Client: The target is a SAM-dependent methyltransferase from Bacteria, and the binder is an 89-residue miniprotein.
Target sequence: MKEPFLEPILRKMRVNKVLPTIRRYPDCRLLDVGCGWDNLLLNTVGPFIGSGVGIDFKVRESESARIKTIRMTMTASLPFEAESFDIVTMLAVLEHLSDPPGMMRETERILKVGGRLVLTVPSKIARPVLQFLCYRLKIVSEPEMRDHKQYYDRGALEKLFSQTGMIIEHHRYFEMGMNNFCVARKR
Starting binder sequence: MKEKIKEAYDALYELTKKKLKESGFDKEEKAFLFWWLDYHYGWFLMILEDFGDEPSEDVKQDIFGAFVVLGFVHGIVDRNYREYQRRLQ

Here is the predicted structure of the unmutated complex.
Amino acid sequence: MKEPFLEPILRKMRVNKVLPTIRRYPDCRLLDVGCGWDNLLLNTVGPFIGSGVGIDFKVRESESARIKTIRMTMTASLPFEAESFDIVTMLAVLEHLSDPPGMMRETERILKVGGRLVLTVPSKIARPVLQFLCYRLKIVSEPEMRDHKQYYDRGALEKLFSQTGMIIEHHRYFEMGMNNFCVARKR
Amino acid sequence: MKEKIKEAYDALYELTKKKLKESGFDKEEKAFLFWWLDYHYGWFLMILEDFGDEPSEDVKQDIFGAFVVLGFVHGIVDRNYREYQRRLQ
Repeated sequence: MKEPFLEPILRKMRVNKVLPTIRRYPDCRLLDVGCGWDNLLLNTVGPFIGSGVGIDFKVRESESARIKTIRMTMTASLPFEAESFDIVTMLAVLEHLSDPPGMMRETERILKVGGRLVLTVPSKIARPVLQFLCYRLKIVSEPEMRDHKQYYDRGALEKLFSQTGMIIEHHRYFEMGMNNFCVARKR
Repeated sequence: MKEKIKEAYDALYELTKKKLKESGFDKEEKAFLFWWLDYHYGWFLMILEDFGDEPSEDVKQDIFGAFVVLGFVHGIVDRNYREYQRRLQ
């Protein structure tokens, strides 16, 4: 059994981490990859952006004048035209992808020139902590633990982006070193 | 304000370490939890060093996050501590 109270706090902390960056781009077109069942990021930033699209395999599909959610599997082939978005977000998504380099290239394709990918992803030090919580203390479920395919540090993110035309504009560890916040810009 | 933040954090941090010492966790579990508390404290001190008269949003969020994580670890330790102490009586 997991801690329901802590998970909502962690989701809100991730949104709050990226919120100042998104607010710098009023009226932007934003794609949220892995928006979740509750579409929390887009519901939070909606007043500040021009329009938003959220994709997730668990989200309820909906459409308003400015915000649309699409239920779909997130692969390295996204149904959007090149240079469609000012901002793409991936909060706690990268660790679950089977093809991170392919997804980064696809993200670069759909971003406008000068557009930005804003992401969070667990750091490498988070792995032993999550393993301890799962296998010794039994407060993180095994299916949840097994759905983490990779962990990153600054160097791993640099290597990942080196295969693209995007450059890291900003990187900061947060949650006491357990998580990465990263902003990459398409040149 | 910086000093008050450190005092509050230190109080909970030291209480957590005391309870961990007296908890029912085995030797290996205690070693890991002590390591995690030390690692976390190191990060807290680095963040606090950047807490000036006008701290950035990043620094404020990091301070909040420090207390959230410490509170989580404290809850884990306190639950085990209370159960273990009850069994000793």
All structures and binding outcomes discussed here are computed by models; none is an experimental measurement.

Client: The first mutant is V59G+D62N, with both positions in the binder's helix 3. Val59 only grazes the target's Arg172, while Asp62 forms salt bridges with the target's Lys17 and Arg172. Is this mutant a worse predicted binder than the parent sequence, which for now is the starting design?

Consultant: Yes, it is predicted to bind worse, so the starting design remains the parent sequence. Neither Gly59 nor Asn62 holds a lasting contact with the target. A likely reason is that neutral Asn62 cannot form a salt bridge with the two basic residues, though the mutations came together and their shares cannot be separated.

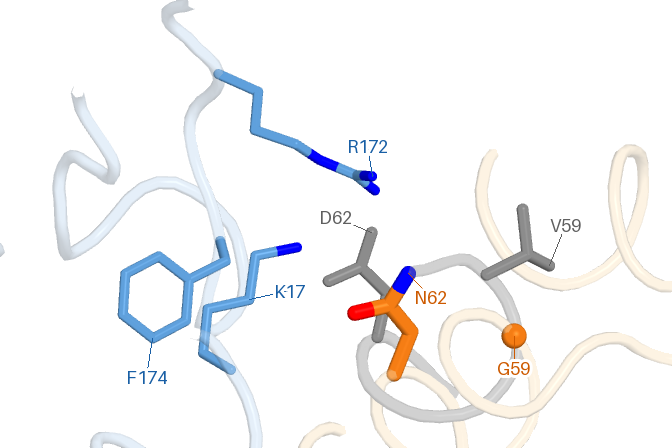
V59G+D62N, with old side chains in gray, new ones in orange, and the target's Lys17, Arg172 and Phe174 in blue. Only one of the repeated predictions is pictured each time, with dashes for its possible hydrogen bonds; the discussion ignores those that don't recur across predictions.

Client: Next is E28K+D62K+G65S. Glu28, in helix 2, forms a salt bridge with the target's Arg136. Asp62 has its pairings with Lys17 and Arg172, and Gly65, in helix 3, lightly touches the target's Met13 and Met176. Does this mutant sacrifice predicted binding strength?

Consultant: Yes, and by a large margin in the predictions; the parent sequence is unchanged. The model does not settle on a reliable placement for this mutant, so no new contacts can be read from it. The probable problem is charge: two lysines now face a part of the target rich in arginine and lysine. What Ser65 contributes is unknown.

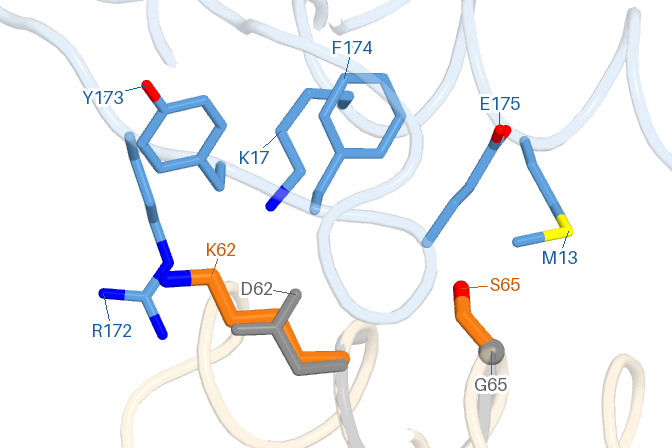
D62K and G65S laid onto the earlier design's pose, near the target's Met13, Lys17, Arg172, Tyr173, Phe174 and Glu175.

Client: Now G65E+V69F, both in helix 3. Gly65 has only its light touch on Met13 and Met176, and Val69 rests against Met176. I would like to know whether this mutant is expected to keep, gain or lose binding to the target.

Consultant: It is expected to gain binding, and it becomes the parent sequence. Phe69 now reaches the target's Leu10, Glu175 and Met176. Glu65 lies against Met13, Phe174 and Glu175, and its side chain hydrogen-bonds to the backbone of Glu175. Elsewhere, the binder's Tyr39 gains a hydrogen bond to the backbone of Met176, while Asp62 keeps Arg172 but loses Lys17. The likely reason is that both new side chains offer more to touch than the small ones they replace; which matters more is not resolved.

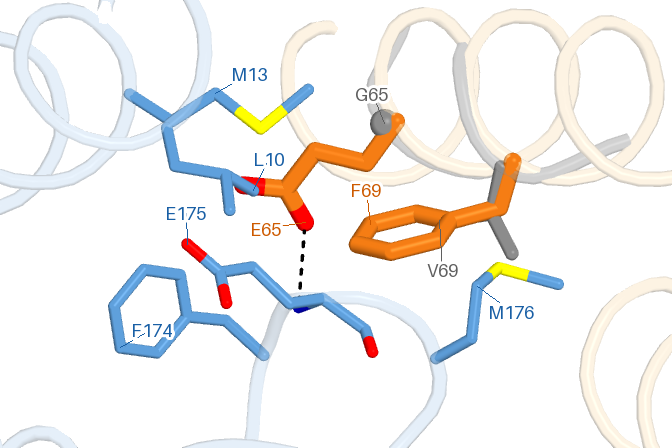
G65E and V69F beside the target's Leu10, Met13, Phe174, Glu175 and Met176.

Client: Take F32V+F69K. Phe32, in helix 2, sits against the target's Pro128, Val129 and Phe132, and Phe69 has the contacts you just described. Were the binder to carry both mutations, how would it be predicted to fare against the parent sequence?

Consultant: Likely far worse, so the parent sequence stays. Again the model finds no dependable placement, and the new contacts are unknown. It may be that Val32 is too small to replace a phenylalanine and that charged Lys69 suits neither Leu10 nor Met176, but the two effects cannot be told apart.

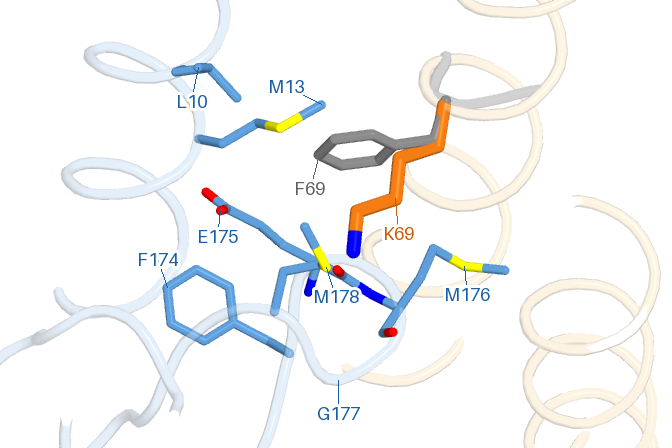
F69K laid onto the earlier design's pose, near the target's Leu10, Met13 and Phe174 through Met178.

Client: The next mutant is L33Y+F44E+A66Q. Leu33, in helix 2, contacts the target's Phe132. Phe44, also in helix 2, just brushes Met176, and Ala66, in helix 3, rests on Met176. Is it predicted to be a worse binder than the parent sequence?

Consultant: Yes, much worse, and the parent sequence is kept. Tyr33 leaves Phe132 for the target's Leu137, Glu44 has no lasting contact, and Gln66 stays on Met176. Nearby, the binder's Phe25 loses Leu137 and Trp35 loses Ile125. Bulkier Tyr33 may be disturbing its neighbors, but with three mutations at once that is only a suggestion.

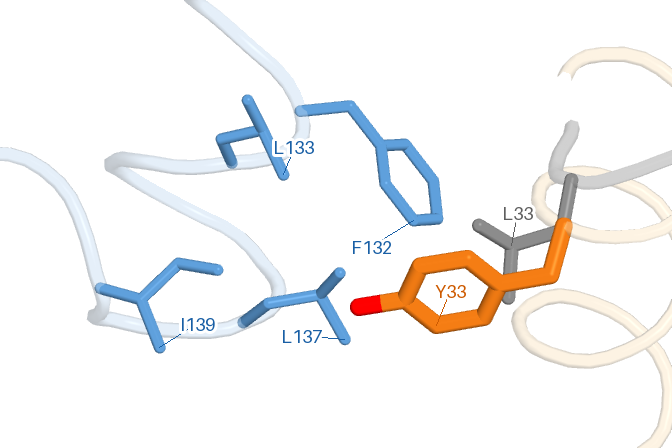
L33Y beside the target's Phe132, Leu133, Leu137 and Ile139.

Client: Then W43R+Q61E. Trp43, in helix 2, lies against the target's Met176 and Gly177. Gln61, in helix 3, hydrogen-bonds through its side chain to the backbone of Met13 and touches Asn16 and Lys17. Is any predicted binding strength given up?

Consultant: No, strength is predicted to be preserved. With no gain, the parent sequence is not replaced. Arg43 still rests on Met176, and Glu61 forms a salt bridge with Lys17. That new pairing of opposite charges may offset the contacts lost at position 61.

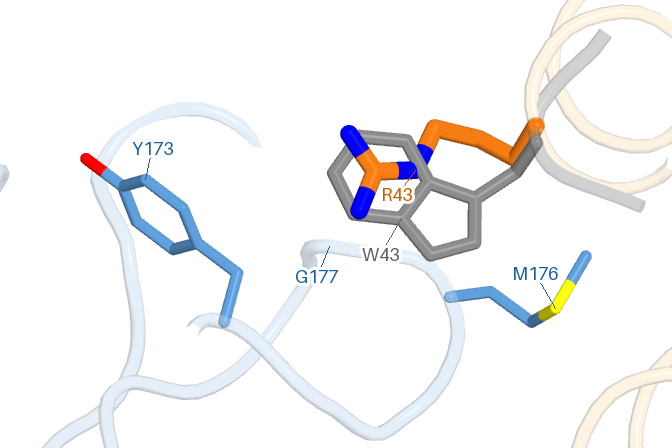
W43R beside the target's Tyr173, Met176 and Gly177.

Client: What about E29Q+F72L? Glu29, in helix 2, lies along Phe132 and Arg136 and forms a salt bridge with Arg136. Phe72, in helix 3, fits against the target's Leu6 and Leu133. Should this mutant keep, gain or lose binding?

Consultant: It is likely to keep it, at about the parent's level, so the parent sequence stands. Gln29 touches Phe132 and Leu137, and its side chain hydrogen-bonds to the backbone of Arg136. Leu72 holds on to Leu6 but gives up Leu133. The likely reason is that Gln29 remains polar and Leu72 remains nonpolar, so each keeps part of the old role.

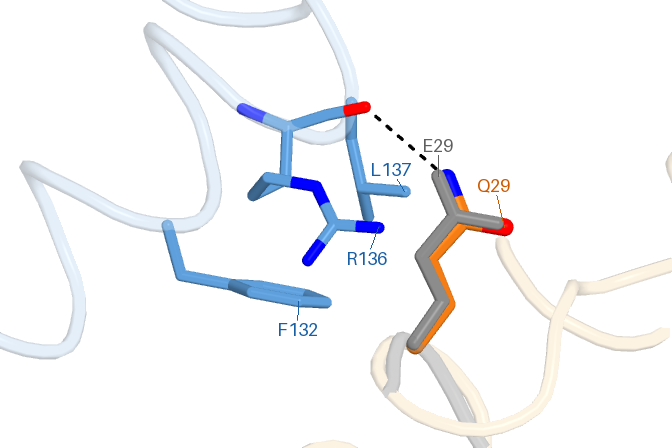
E29Q beside the target's Phe132, Arg136 and Leu137.

Client: Consider W43I+F44Q, neighbors in helix 2. Trp43 contacts Met176 and Gly177, and Phe44 only skims Met176. How would a binder with both be expected to compare with the parent sequence?

Consultant: Likely on par with it, so nothing is carried forward. Ile43 stays against Met176 without Gly177, and Gln44 skims Met176 much as Phe44 did. The binder's Tyr39 loses its packing against Met176. Isoleucine is smaller than tryptophan but still nonpolar, which probably suits a methionine well enough.

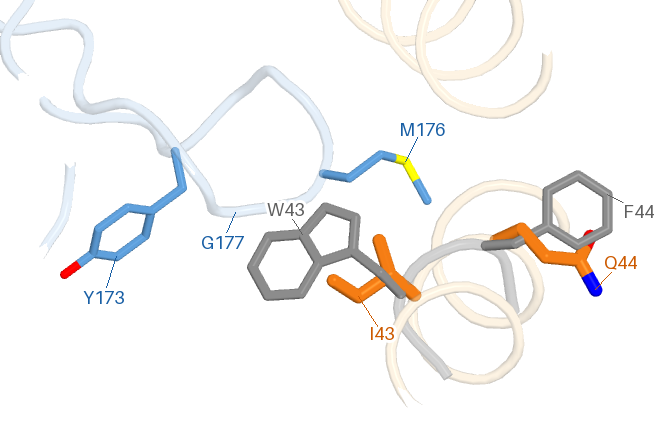
W43I and F44Q beside the target's Tyr173, Met176 and Gly177.

Client: The next one is D26E+E28Q. Asp26, in a loop, and Glu28, in helix 2, each form a salt bridge with the target's Arg136. Does the model make this mutant a worse binder than the parent sequence?

Consultant: No, it is predicted to bind about the same, and the parent sequence remains. Glu26 keeps the salt bridge, and Gln28 makes a hydrogen bond to Arg136 instead. Presumably one retained acid plus one neutral polar partner is enough to satisfy that arginine.

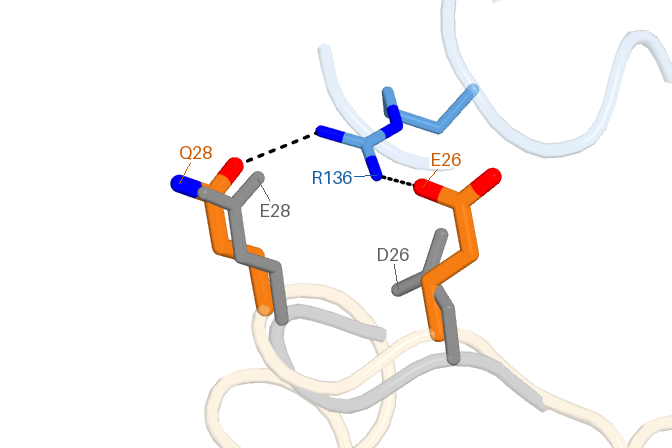
D26E and E28Q beside the target's Arg136.

Client: Now Y39K+F69Y. Tyr39, in helix 2, lies against the target's Ile125 and Met176 and hydrogen-bonds through its side chain to the backbone of Met176. Phe69 covers Leu10, Glu175 and Met176. Does the pair sacrifice predicted strength?

Consultant: Yes, some strength is predicted to be lost, and the parent sequence stays. Lys39 has no lasting contact with the target. Tyr69 hydrogen-bonds to Glu175 and still touches Glu175 and Met176, but no longer Leu10. A charged, non-aromatic lysine is probably a poor stand-in for Tyr39, though the share due to Tyr69 is not isolated.

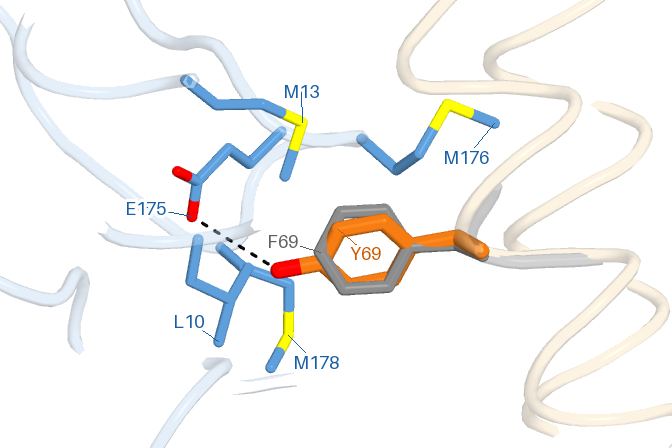
F69Y beside the target's Leu10, Met13, Glu175, Met176 and Met178.

Client: Then F44D+E65D. Phe44 has its faint contact with Met176. Glu65 touches Met13, Phe174 and Glu175, with its side chain hydrogen-bonded to the backbone of Glu175. Is binding expected to be kept, gained or lost?

Consultant: Lost, and heavily, according to the predictions; the parent sequence is retained. Asp44 still skims Met176, but Asp65 keeps only Met13. The binder's Gln61 also loses its hydrogen bond to the Met13 backbone. Aspartate has the same charge as glutamate but is shorter, so reach is a plausible reason at position 65. Asp44 may contribute too.

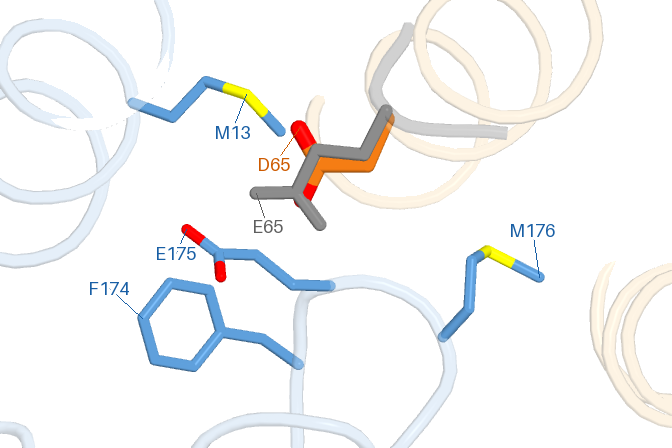
E65D beside the target's Met13, Phe174, Glu175 and Met176.

Client: Next is E28K+E29L+Y39T, all in helix 2. Glu28 and Glu29 both form salt bridges with Arg136, Glu29 also touches Phe132, and Tyr39 has its contacts with Ile125 and Met176. If the binder carried all three, how would it be predicted to fare?

Consultant: Likely far worse than the parent sequence, which therefore stays. Lys28 and Thr39 have no lasting contact with the target, and Leu29 touches Phe132 and Arg136 without a salt bridge. The probable reason is that two acids facing Arg136 are gone, one replaced by a like charge, along with the aromatic ring at position 39. The three effects are not separated.

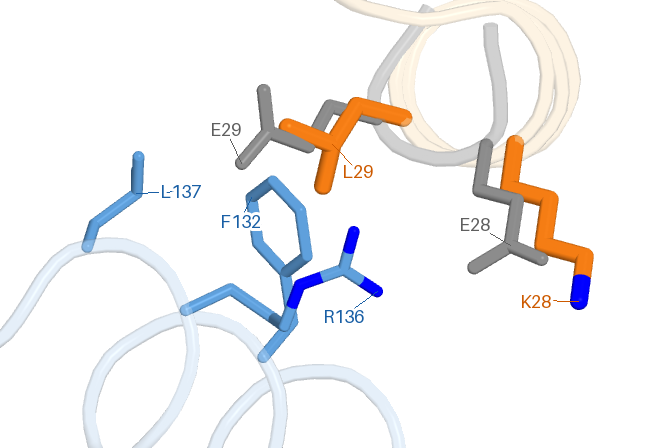
E28K and E29L beside the target's Phe132, Arg136 and Leu137.

Client: What of F69M+F72N? Phe69 covers Leu10, Glu175 and Met176, and Phe72 sits against Leu6 and Leu133. Is the mutant a worse predicted binder than the parent sequence?

Consultant: Yes, it is predicted to bind worse, and the parent sequence holds. Met69 keeps only Met176, and Asn72 merely skims the target's Phe5. Polar Asn72 is likely a poor match for two leucines, but Met69 also has fewer contacts, so the blame may be shared.

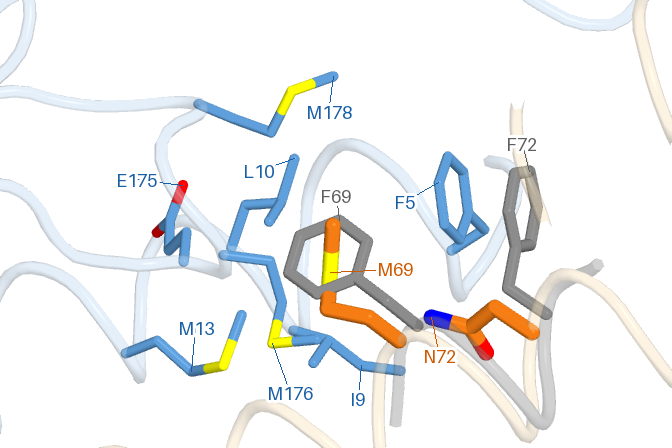
F69M and F72N beside the target's Phe5, Ile9, Leu10, Met13, Glu175, Met176 and Met178.

Client: Now W43R+L45K+G71N. Trp43 touches Met176 and Gly177. Leu45, in helix 2, and Gly71, in helix 3, have no lasting contact with the target. Does this mutant give up predicted strength?

Consultant: No, strength is predicted to improve, and this mutant becomes the parent sequence. Arg43 rests on Met176, while Lys45 and Asn71 still make no lasting contact. The binder's Trp36 gains Met178 and Ile47 gains Met176. These contacts do not clearly explain the gain, and it cannot be assigned to any one mutation.

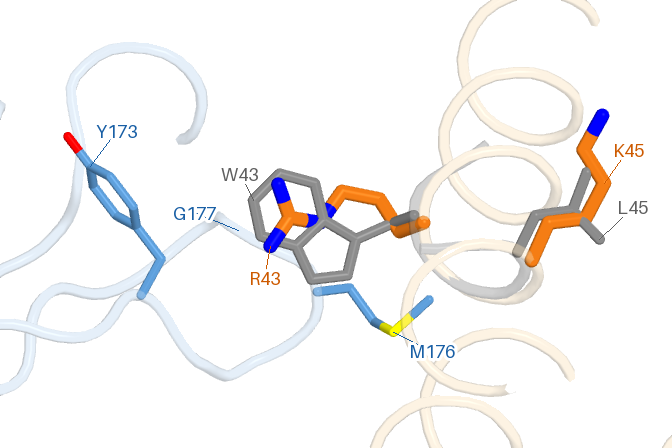
W43R and L45K beside the target's Tyr173, Met176 and Gly177.

Client: And H40L+V59I? His40, in helix 2, lies against Met176, and Val59 grazes Arg172. Would this mutant be expected to keep, gain or lose binding?

Consultant: It is likely to gain binding, and it replaces the parent sequence. Leu40 still rests on Met176, and Ile59 still grazes Arg172. Phe69 picks up Met178 but loses Met13, and Trp36 loses Met178. Nonpolar Leu40 may suit a methionine better than histidine does, but the contacts barely change and the two mutations are not separated.

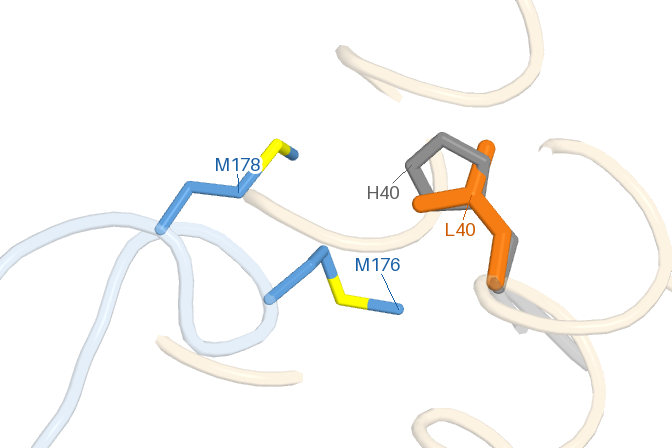
H40L beside the target's Met176 and Met178.

Client: Which sequence stands at the end?

Consultant: The H40L+V59I mutant, which also carries G65E+V69F and W43R+L45K+G71N. It is predicted to bind far better than the starting design.
Final binder sequence: MKEKIKEAYDALYELTKKKLKESGFDKEEKAFLFWWLDYLYGRFKMILEDFGDEPSEDIKQDIFEAFVFLNFVHGIVDRNYREYQRRLQ

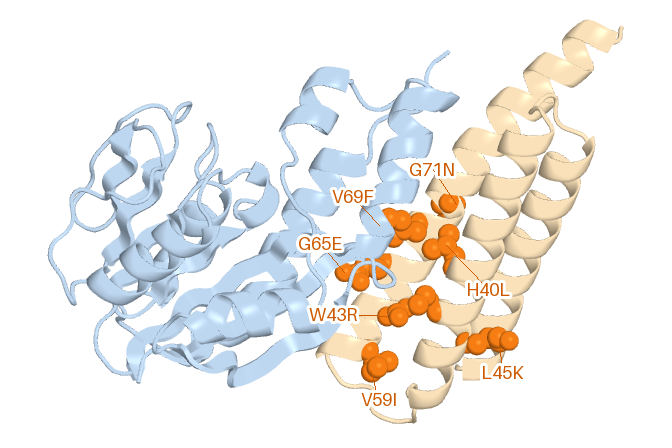
The whole final complex, with the target in pale blue, the binder in pale orange, and side chains that differ from the start as orange spheres.

Client: So what does this target want from a binder?

Consultant: The predictions favor three kinds of match.

First, they favor acids facing the target's basic residues. Asp26, Glu28 and Glu29 meet Arg136, and Asp62 meets Arg172. Neutral glutamine appears tolerable at 28 or 29, but both mutants with Lys28 fare far worse. At position 62, the mutants with asparagine or lysine both lose ground. Avoid adding positive charge here, keeping in mind that other mutations were always present.

Second, they favor nonpolar and aromatic side chains over the target's greasy surface. Phe32 and Leu33 cover the Phe132 region, and every mutant that changes them does much worse. Phe69 spans Leu10 to Met178; lysine, tyrosine and methionine there all appear in weaker mutants. Position 72 seems to accept leucine but probably not asparagine. Tyr39 combines a ring with a hydrogen bond, and both mutants lacking it are weaker.

Third, they favor a side chain at position 65 that is long enough to reach the backbone of Glu175. Glutamate does this, while the mutant with shorter aspartate falls well behind.

Position 43 looks forgiving: arginine and isoleucine both hold Met176. Leucine at position 40 is favored, though only as part of a pair. The gain that came with Lys45 and Asn71 remains unexplained, so it is better treated as an observation than as a rule.